The target is an archaeal DUF2283 domain-containing protein: MKIEYDSDVDAAYIYLDESPQARAEKTIELNENIIVDFDKNGKLIGIEILSASKVLRDKSTLSTKAISA

The starting binder is an antibody Fv: VH: QVQLQQSGAELVRPGTSVKVSCKASGYAFSFKEMEWIKQRPGQGLEWIGVIDPRFDNANYNEKFRVKATLTADKSSSTAYMQLSSLTSDDSAVYFCARFQYYYWGQGTLVTVSA VL: DIVMTQAAPSVPVTPGESVSISCRSSKSLVNMFGEEALFWFLQRPGQSPQVLIYRASKRYSGVPDRFSGSGSGTAFTLRISRVEAEDVGVYYCMQDVDTVDTFGSGTRLEIK

The two are predicted to dock like this:
């Protein structure tokens, strides 16, 4: 399980599947801040968190440098 | 506000290659797919393929699998499409799109002329 | 690949009237969540395409309610009521149920 954080837009992505074969076929918004990705077989592969510094209880998880411009 | 800014028009010769860019802003570049679409003059839309920076993979329409190469540079928030071995059939406007086609780039005209 | 067919290459309409544009797919567009993975786009002259409808019948934000989508399985319809001059352009259906997205050939809406 890997977490990436983009500090420019305050968004995080939690990888539940890190394989290079992973592909998001279906995306569901659980609420305004939580977006969930599934593969073609309905398996959960990732979670996107918007406003991550405000939504995540432990901000230390955001210390991992995200890939951003 | 999400924006997709594409590189400018290209006039190129047959047999050469061209690289079209699509710079994304207003959203985390690495967390979404980028779609690429071709439109020849006066014709319809063709899906070329998709690049997903999250998983470092691309998937192609078989028609374009040899013609197009999709890449992404996370550090510049830019997706690229390279077209190889250009012919007159490659003359078209090329679009990038994001968020299940909700956001579109302005298009890049590629003209292949002898 | 799933073939998307728009049988009419153009449809003439008088402003203020209603029009329907048809789209058929070579196989079911129902995804694993029971939803129709079908989109409708409008491309106005000189512009990038604009999405109007997703999930066969849901309007995107900012799309007027005179645009409505219907259909299921393999047969779909976009209805435009009270057509306005700004509705002129080419309408495309597209499917996103399989690994390869495919577009219909487009139907041009023309004011007569």
């Amino acid at each position: 399980m890997k977490i990436e954080y983009d500090s420019d837009v305050d968004a995080a992505y939690i990888y539940l599947d890190e394989s290079p074969q992973a592909r998001a076929e279906k995306t569901i918004e659980l609420n305004e801040n939580i977006i969930v990705d599934f593969d073609k077989n309905g398996k959960l592969i990732g979670i996107e968190i918007l406003s991550a510094s405000k939504v995540l209880r432990d901000k230390s998880t955001l210390s991992t440098k995200a890939i951003s411009a | 506000q999400v924006q997709l800014q594409q590189s400018g028009a290209e006039l190129v010769r047959p047999g050469t290659s061209v690289k079209v860019s699509c710079k994304a802003s207003g959203y985390a570049f690495s967390f979404k797919e980028m779609e690429w679409i071709k439109q020849r003059p006066g014709q319809g839309l063709e899906w070329i393929g998709v690049i997903d920076p999250r998983f470092d993979n691309a998937n192609y329409n078989e028609k374009f699998r040899v013609k197009a190469t999709l890449t992404a540079d996370k550090s510049s928030s830019t997706a690229y499409m390279q077209l190889s071995s250009l012919t007159s059939d490659d003359s078209a406007v090329y679009f990038c799109a994001r968020f299940q086609y909700y956001y579109w780039g302005q298009g890049t005209l590629v003209t292949v002329s002898a | 690949d799933i073939v998307m067919t728009q049988a009419a290459p153009s449809v003439p309409v008088t402003p203020g009237e209603s029009v329907s544009i048809s789209c058929r797919s070579s196989k079911s567009l129902v995804n694993m969540f029971g939803e129709e993975a079908l989109f409708w786009f409008l491309q106005r002259p000189g512009q990038s395409p604009q999405v109007l409808i997703y999930r066969a019948s849901k309007r995107y934000s900012g799309v007027p309610d005179r645009f409505s989508g219907s259909g299921s399985g393999t047969a779909f319809t976009l209805r435009i009521s009270r057509v306005e001059a700004e509705d002129v352009g080419v309408y495309y259906c597209m499917q996103d149920v399989d690994t390869v997205d495919t577009f219909g050939s487009g139907t041009r809406l023309e004011i007569k």

The site spans strands bearing Y13, Y15, E25 to L30, I35 to F38 and E48, plus loop residues V9 and A22 to A24. Target residues have no prefix, while H: and L: mark the binder's heavy and light chains, each numbered sequentially. All structures and binding effects here are computed, not measured.

## Variant 1

H:F31→Y adds a hydroxyl to a ring in CDR-H1. The starting design, our first running best, has no reliable placement on the target, so the old contacts are unknown. The variant is predicted to bind less tightly and is dropped. Its placement is also uncertain, leaving no contacts to explain why.

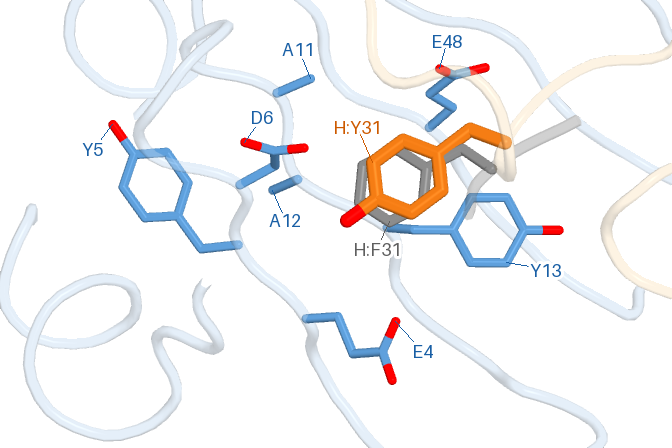
H:F31→Y near E4, Y13 and E48, with the old side chain gray, the new one orange and target residues blue. Each close-up shows one of several predicted models, with close polar atoms joined by dashes; a bond that most other predictions lack is treated as absent in the text.

## Variant 2

H:D52→Y replaces a CDR-H2 aspartate, again with unknown contacts. The running best is predicted to be far outperformed, and the mutation is kept. A well-defined complex emerges, with H:Y52 resting on A24 and hydrogen-bonding to T27. Tyrosine probably suits this spot by combining a packing surface with a polar tip, and removing a negative charge near D37 may also help.

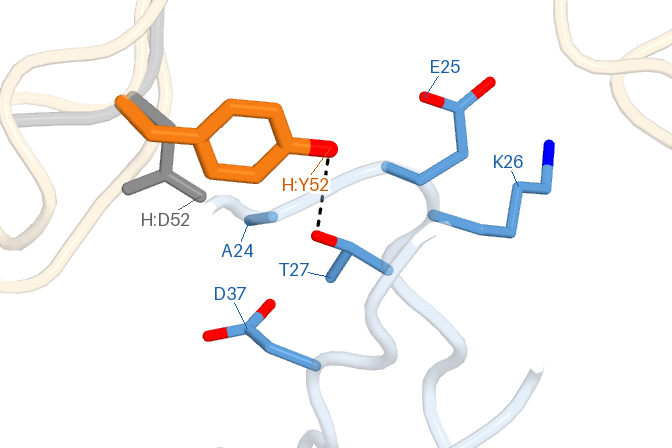
H:D52→Y near A24, T27 and D37, with the old binder laid onto the new pose.

## Variant 3

H:Y52→F + L:D96→E removes the hydroxyl from the tyrosine contacting A24 and T27, and lengthens a CDR-L3 aspartate that holds K26 by a salt bridge and a backbone hydrogen bond. A large loss in affinity is predicted, so both are dropped. The binder no longer settles reliably. Either a missing bond to T27 or a displaced carboxylate could be responsible.

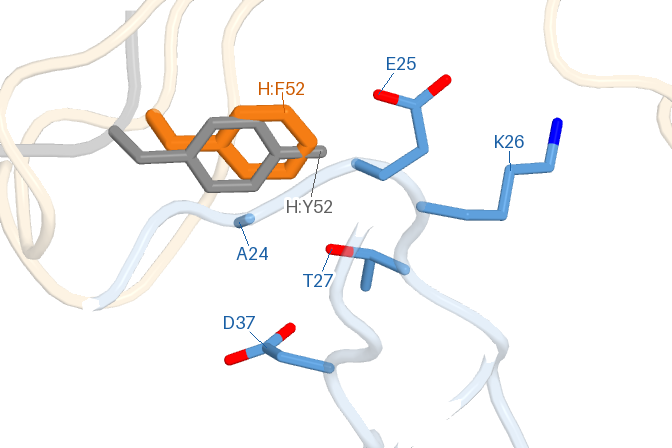
H:Y52→F near A24, K26 and T27.

## Variant 4

H:F55→Y alters a CDR-H2 ring lying among Y13, Y15, A22, A24, D37 and I45. It is predicted to make a better binder and joins the running best. The tyrosine gives up Y15 and D37 but keeps the other contacts and hydrogen-bonds to Y13. That bond plausibly supplies the gain, even though H:E33 now sits near the like-charged E48.

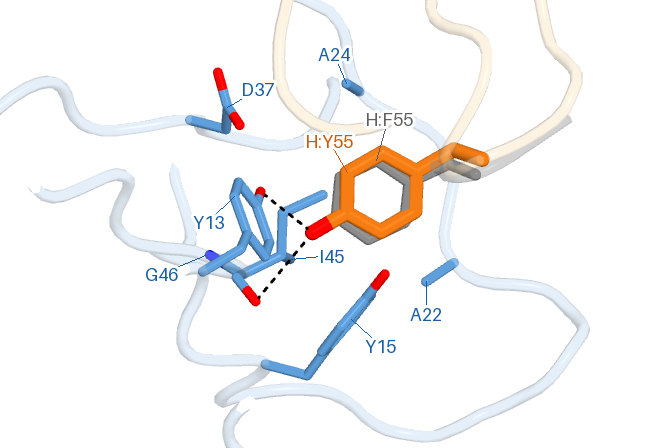
H:F55→Y among Y13, A22, A24 and I45.

## Variant 5

Next comes H:K32→R + H:F99→V + L:R55→A + L:D96→A. H:K32 forms a salt bridge with E48, H:F99 grazes L50, L:R55 hydrogen-bonds to the backbone of E29 and L30, and L:D96 pairs with K26. The variant is predicted to bind far less tightly and is discarded.

H:R32 keeps the E48 bridge and reaches I35, but H:V99 and L:A55 make no lasting contact, and L:A96 retains only the backbone bond to K26. The binder shifts, pulling H:Y27 from V9, A11 and E48. The lost polar anchors are likely contributors, though none is tested alone.

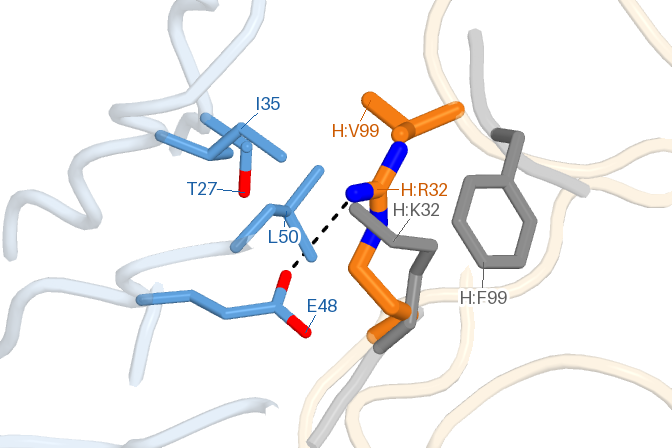
H:K32→R + H:F99→V near I35, E48 and L50.

## Variant 6

H:Y27→F + H:Y52→N changes two tyrosines. H:Y27, in CDR-H1, lies against V9, A11, E48 and L50 and hydrogen-bonds to E48, while H:Y52 engages A24 and T27. The running best is predicted to remain much the better binder. The variant's placement is uncertain, perhaps because phenylalanine cannot bond to E48, or because asparagine lacks tyrosine's reach and surface.

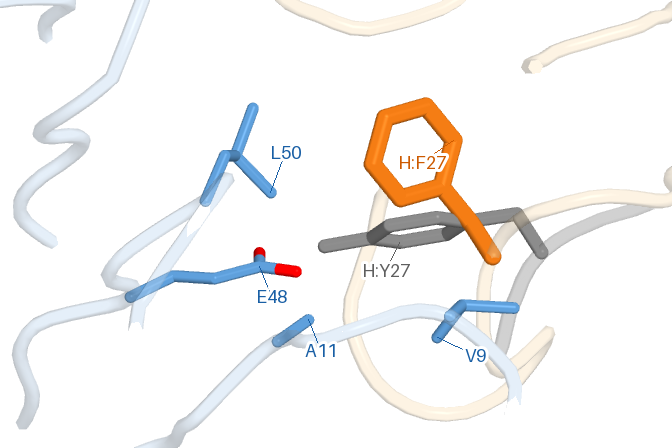
H:Y27→F near V9, A11, E48 and L50.

## Variant 7

H:Q100→F replaces a CDR-H3 glutamine that only brushes T27, E29 and I35. Predicted affinity is about level with the running best, so the mutation is not adopted. The ring sits more firmly against the same residues, but the contacts do not explain why this brings no gain.

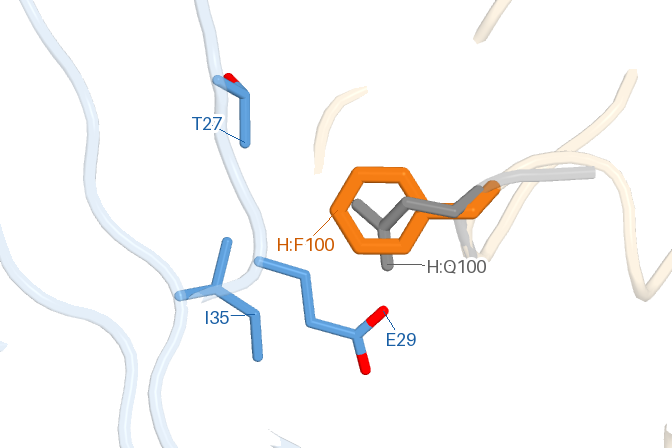
H:Q100→F beside T27, E29 and I35.

## Variant 8

In H:S30→T + H:Y52→H + H:Q100→L + H:Y102→K, neither H:S30 nor H:Y102 has a lasting contact and H:Q100 has only light ones, while H:Y52 holds A24 and T27. The set is predicted to make a far poorer binder and is dropped. No dependable complex forms in the model. Histidine's shorter reach toward T27 is a reasonable suspect, but the other mutations may contribute.

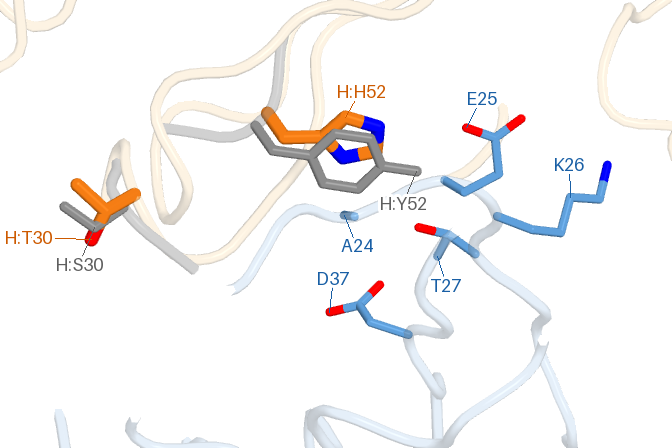
H:Y52→H + H:S30→T, with target residues A24, T27 and D37.

## Variant 9

H:R54→I + H:Q100→F revisits the lightly engaged glutamine and replaces a CDR-H2 arginine that lies on Y13, hydrogen-bonds to it and forms a salt bridge with D37. The variant is predicted to bind more tightly and becomes the running best.

H:I54 nestles against Y13 and Y15, and H:F100 covers T27, E29 and I35. Nearby, H:A58 gains a backbone bond to R23 as H:N59 loses its bond to E25. Because H:Q100→F alone is neutral, the gain probably comes from isoleucine or the pairing. Covering aromatic surface may be worth more here than a salt bridge, which carries a desolvation cost.

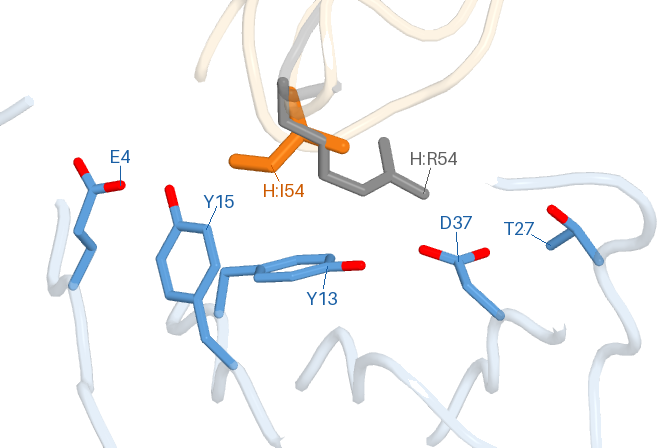
H:R54→I near Y13, Y15 and D37.

## Variant 10

H:G26→A + H:Y27→G + H:Y52→G + L:R55→M alters a glycine skimming V9, the tyrosines bonded to E48 and T27, and the CDR-L2 arginine bonded to E29's backbone. The running best is predicted to stay far ahead and is retained. The variant finds no reliable position, probably because glycine strips away both rings and methionine cannot replace arginine's hydrogen bonding.

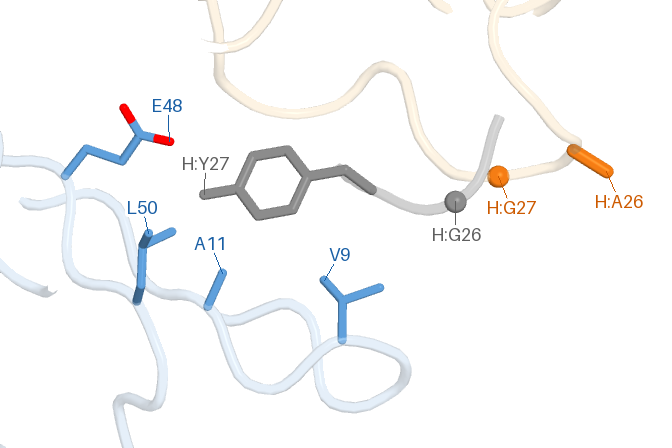
H:Y27→G + H:G26→A near V9, A11 and E48, with the variant laid onto the earlier design's pose.

## Variant 11

H:K32→H + H:E33→F + L:M32→Q + L:E35→Q changes CDR-H1 and CDR-L1. H:K32 forms a salt bridge with E48, and H:E33 touches T27 close to the acidic D37 and E48. L:M32 contacts I28 and F38, while L:E35 grazes E29 and L30. A gain in affinity is predicted, and all four are carried forward.

H:H32 hydrogen-bonds to E48 and touches I35, H:F33 covers T27, L:Q32 keeps only I28, and L:Q35 bonds to E29's backbone. CDR-H3 adds contacts with I28, E29 and I35, while H:Y27 releases V9, A11 and E48. Removing two carboxylates from an acidic surface plausibly helps, though no mutation can be credited individually.

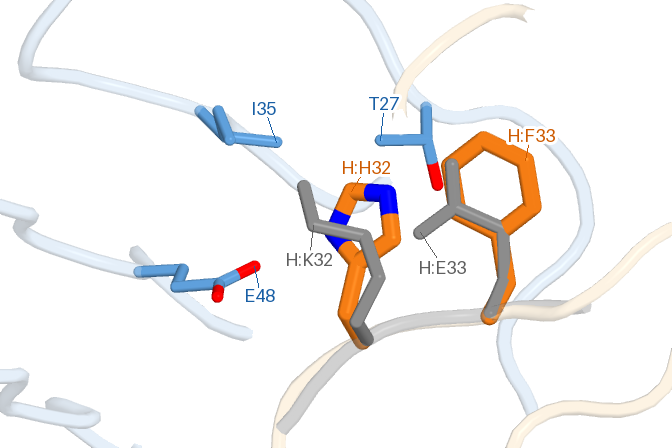
H:K32→H + H:E33→F near T27, I35 and E48.

## Variant 12

H:N57→L + L:F33→M replaces a CDR-H2 asparagine that touches R23 and bonds to A24's backbone, and a CDR-L1 ring lying on I28, L30 and F38. The pair is predicted to leave a far poorer binder and is dropped. Placement becomes uncertain: leucine's side chain cannot hydrogen-bond, and flexible methionine may fit the hydrophobic patch poorly.

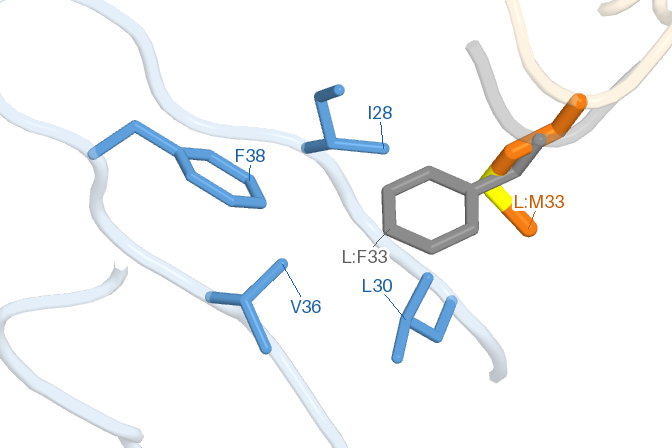
L:F33→M near I28, L30 and F38, with the variant laid onto the earlier design's pose.

## Variant 13

L:F33→I changes only the ring on I28, L30 and F38. The variant is predicted to bind about as tightly as the running best, which stays. Isoleucine keeps I28 and L30 but loses F38, suggesting that an aromatic ring is dispensable here.

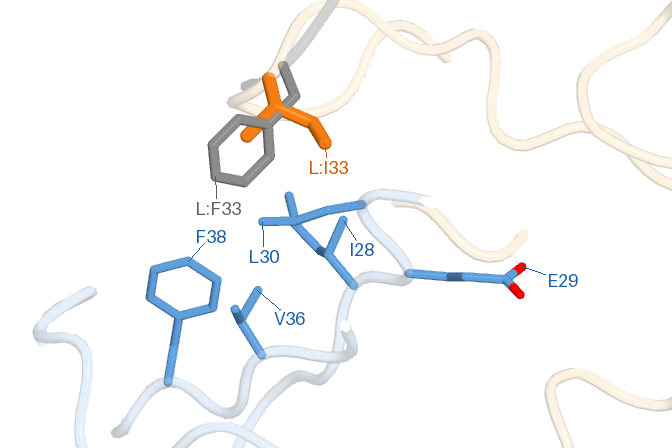
L:F33→I beside I28, L30 and F38.

## Variant 14

L:F33→V puts a still smaller side chain on that patch. The running best is predicted to be roughly matched and is retained. Valine also holds I28 and L30, while L:N31 reaches I28 and L:T99 bonds to E25. This tolerance points toward H:N57→L as the problem in variant 12, although methionine is never tested alone.

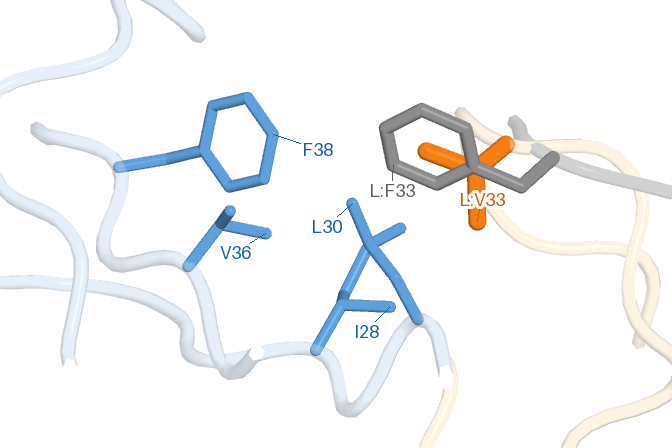
L:F33→V beside I28, L30 and F38.

## Variant 15

H:F31→L + L:D96→Q replaces a ring contacting E4, D6, A11, A12, Y13 and E48, and neutralizes the aspartate paired with K26. Predicted affinity falls sharply, so both are dropped. H:L31 touches only Y13, and L:Q96 keeps the backbone bond without the salt bridge. Either loss could account for the decline.

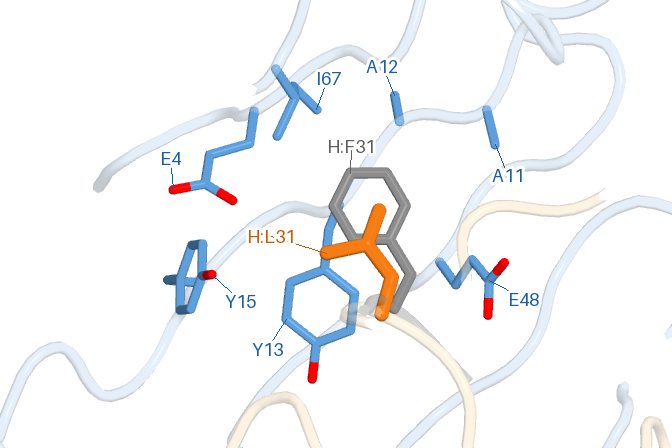
H:F31→L near E4, A11, Y13 and E48.

## What the target wants

The best design overall is variant 11, predicted to bind far better than the start: VH: QVQLQQSGAELVRPGTSVKVSCKASGYAFSFHFMEWIKQRPGQGLEWIGVIYPIYDNANYNEKFRVKATLTADKSSSTAYMQLSSLTSDDSAVYFCARFFYYYWGQGTLVTVSA VL: DIVMTQAAPSVPVTPGESVSISCRSSKSLVNQFGQEALFWFLQRPGQSPQVLIYRASKRYSGVPDRFSGSGSGTAFTLRISRVEAEDVGVYYCMQDVDTVDTFGSGTRLEIK

It carries H:K32→H + H:E33→F + H:D52→Y + H:R54→I + H:F55→Y + H:Q100→F + L:M32→Q + L:E35→Q.

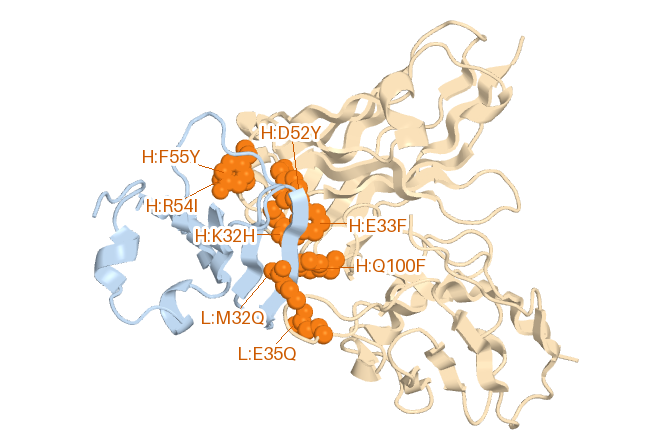
The final complex, with the target pale blue, the binder pale orange and side chains that differ from the start as orange spheres.

The predictions favor an interface built around CDR-H2. The clearest preferences are tyrosine at H:52, against A24 and T27, and tyrosine at H:55, bonded to Y13. Grouped mutations also support a hydrophobic H:54 on Y13 and Y15, and phenylalanine at H:31 across the A11 to Y13 strand. H:F99 and H:F100 cover the I35 region, while L:33 accepts phenylalanine, isoleucine or valine against I28 and L30.

Around this packing, the predictions favor specific polar partners: H:H32 for E48, H:N57 for A24's backbone, L:R55 and L:Q35 for E29's backbone, and L:D96 for K26. They argue against acidic side chains facing D37, E48 or E29, and against replacing H:Y52 or L:D96. Every such replacement fares much worse in the models, though always alongside other mutations.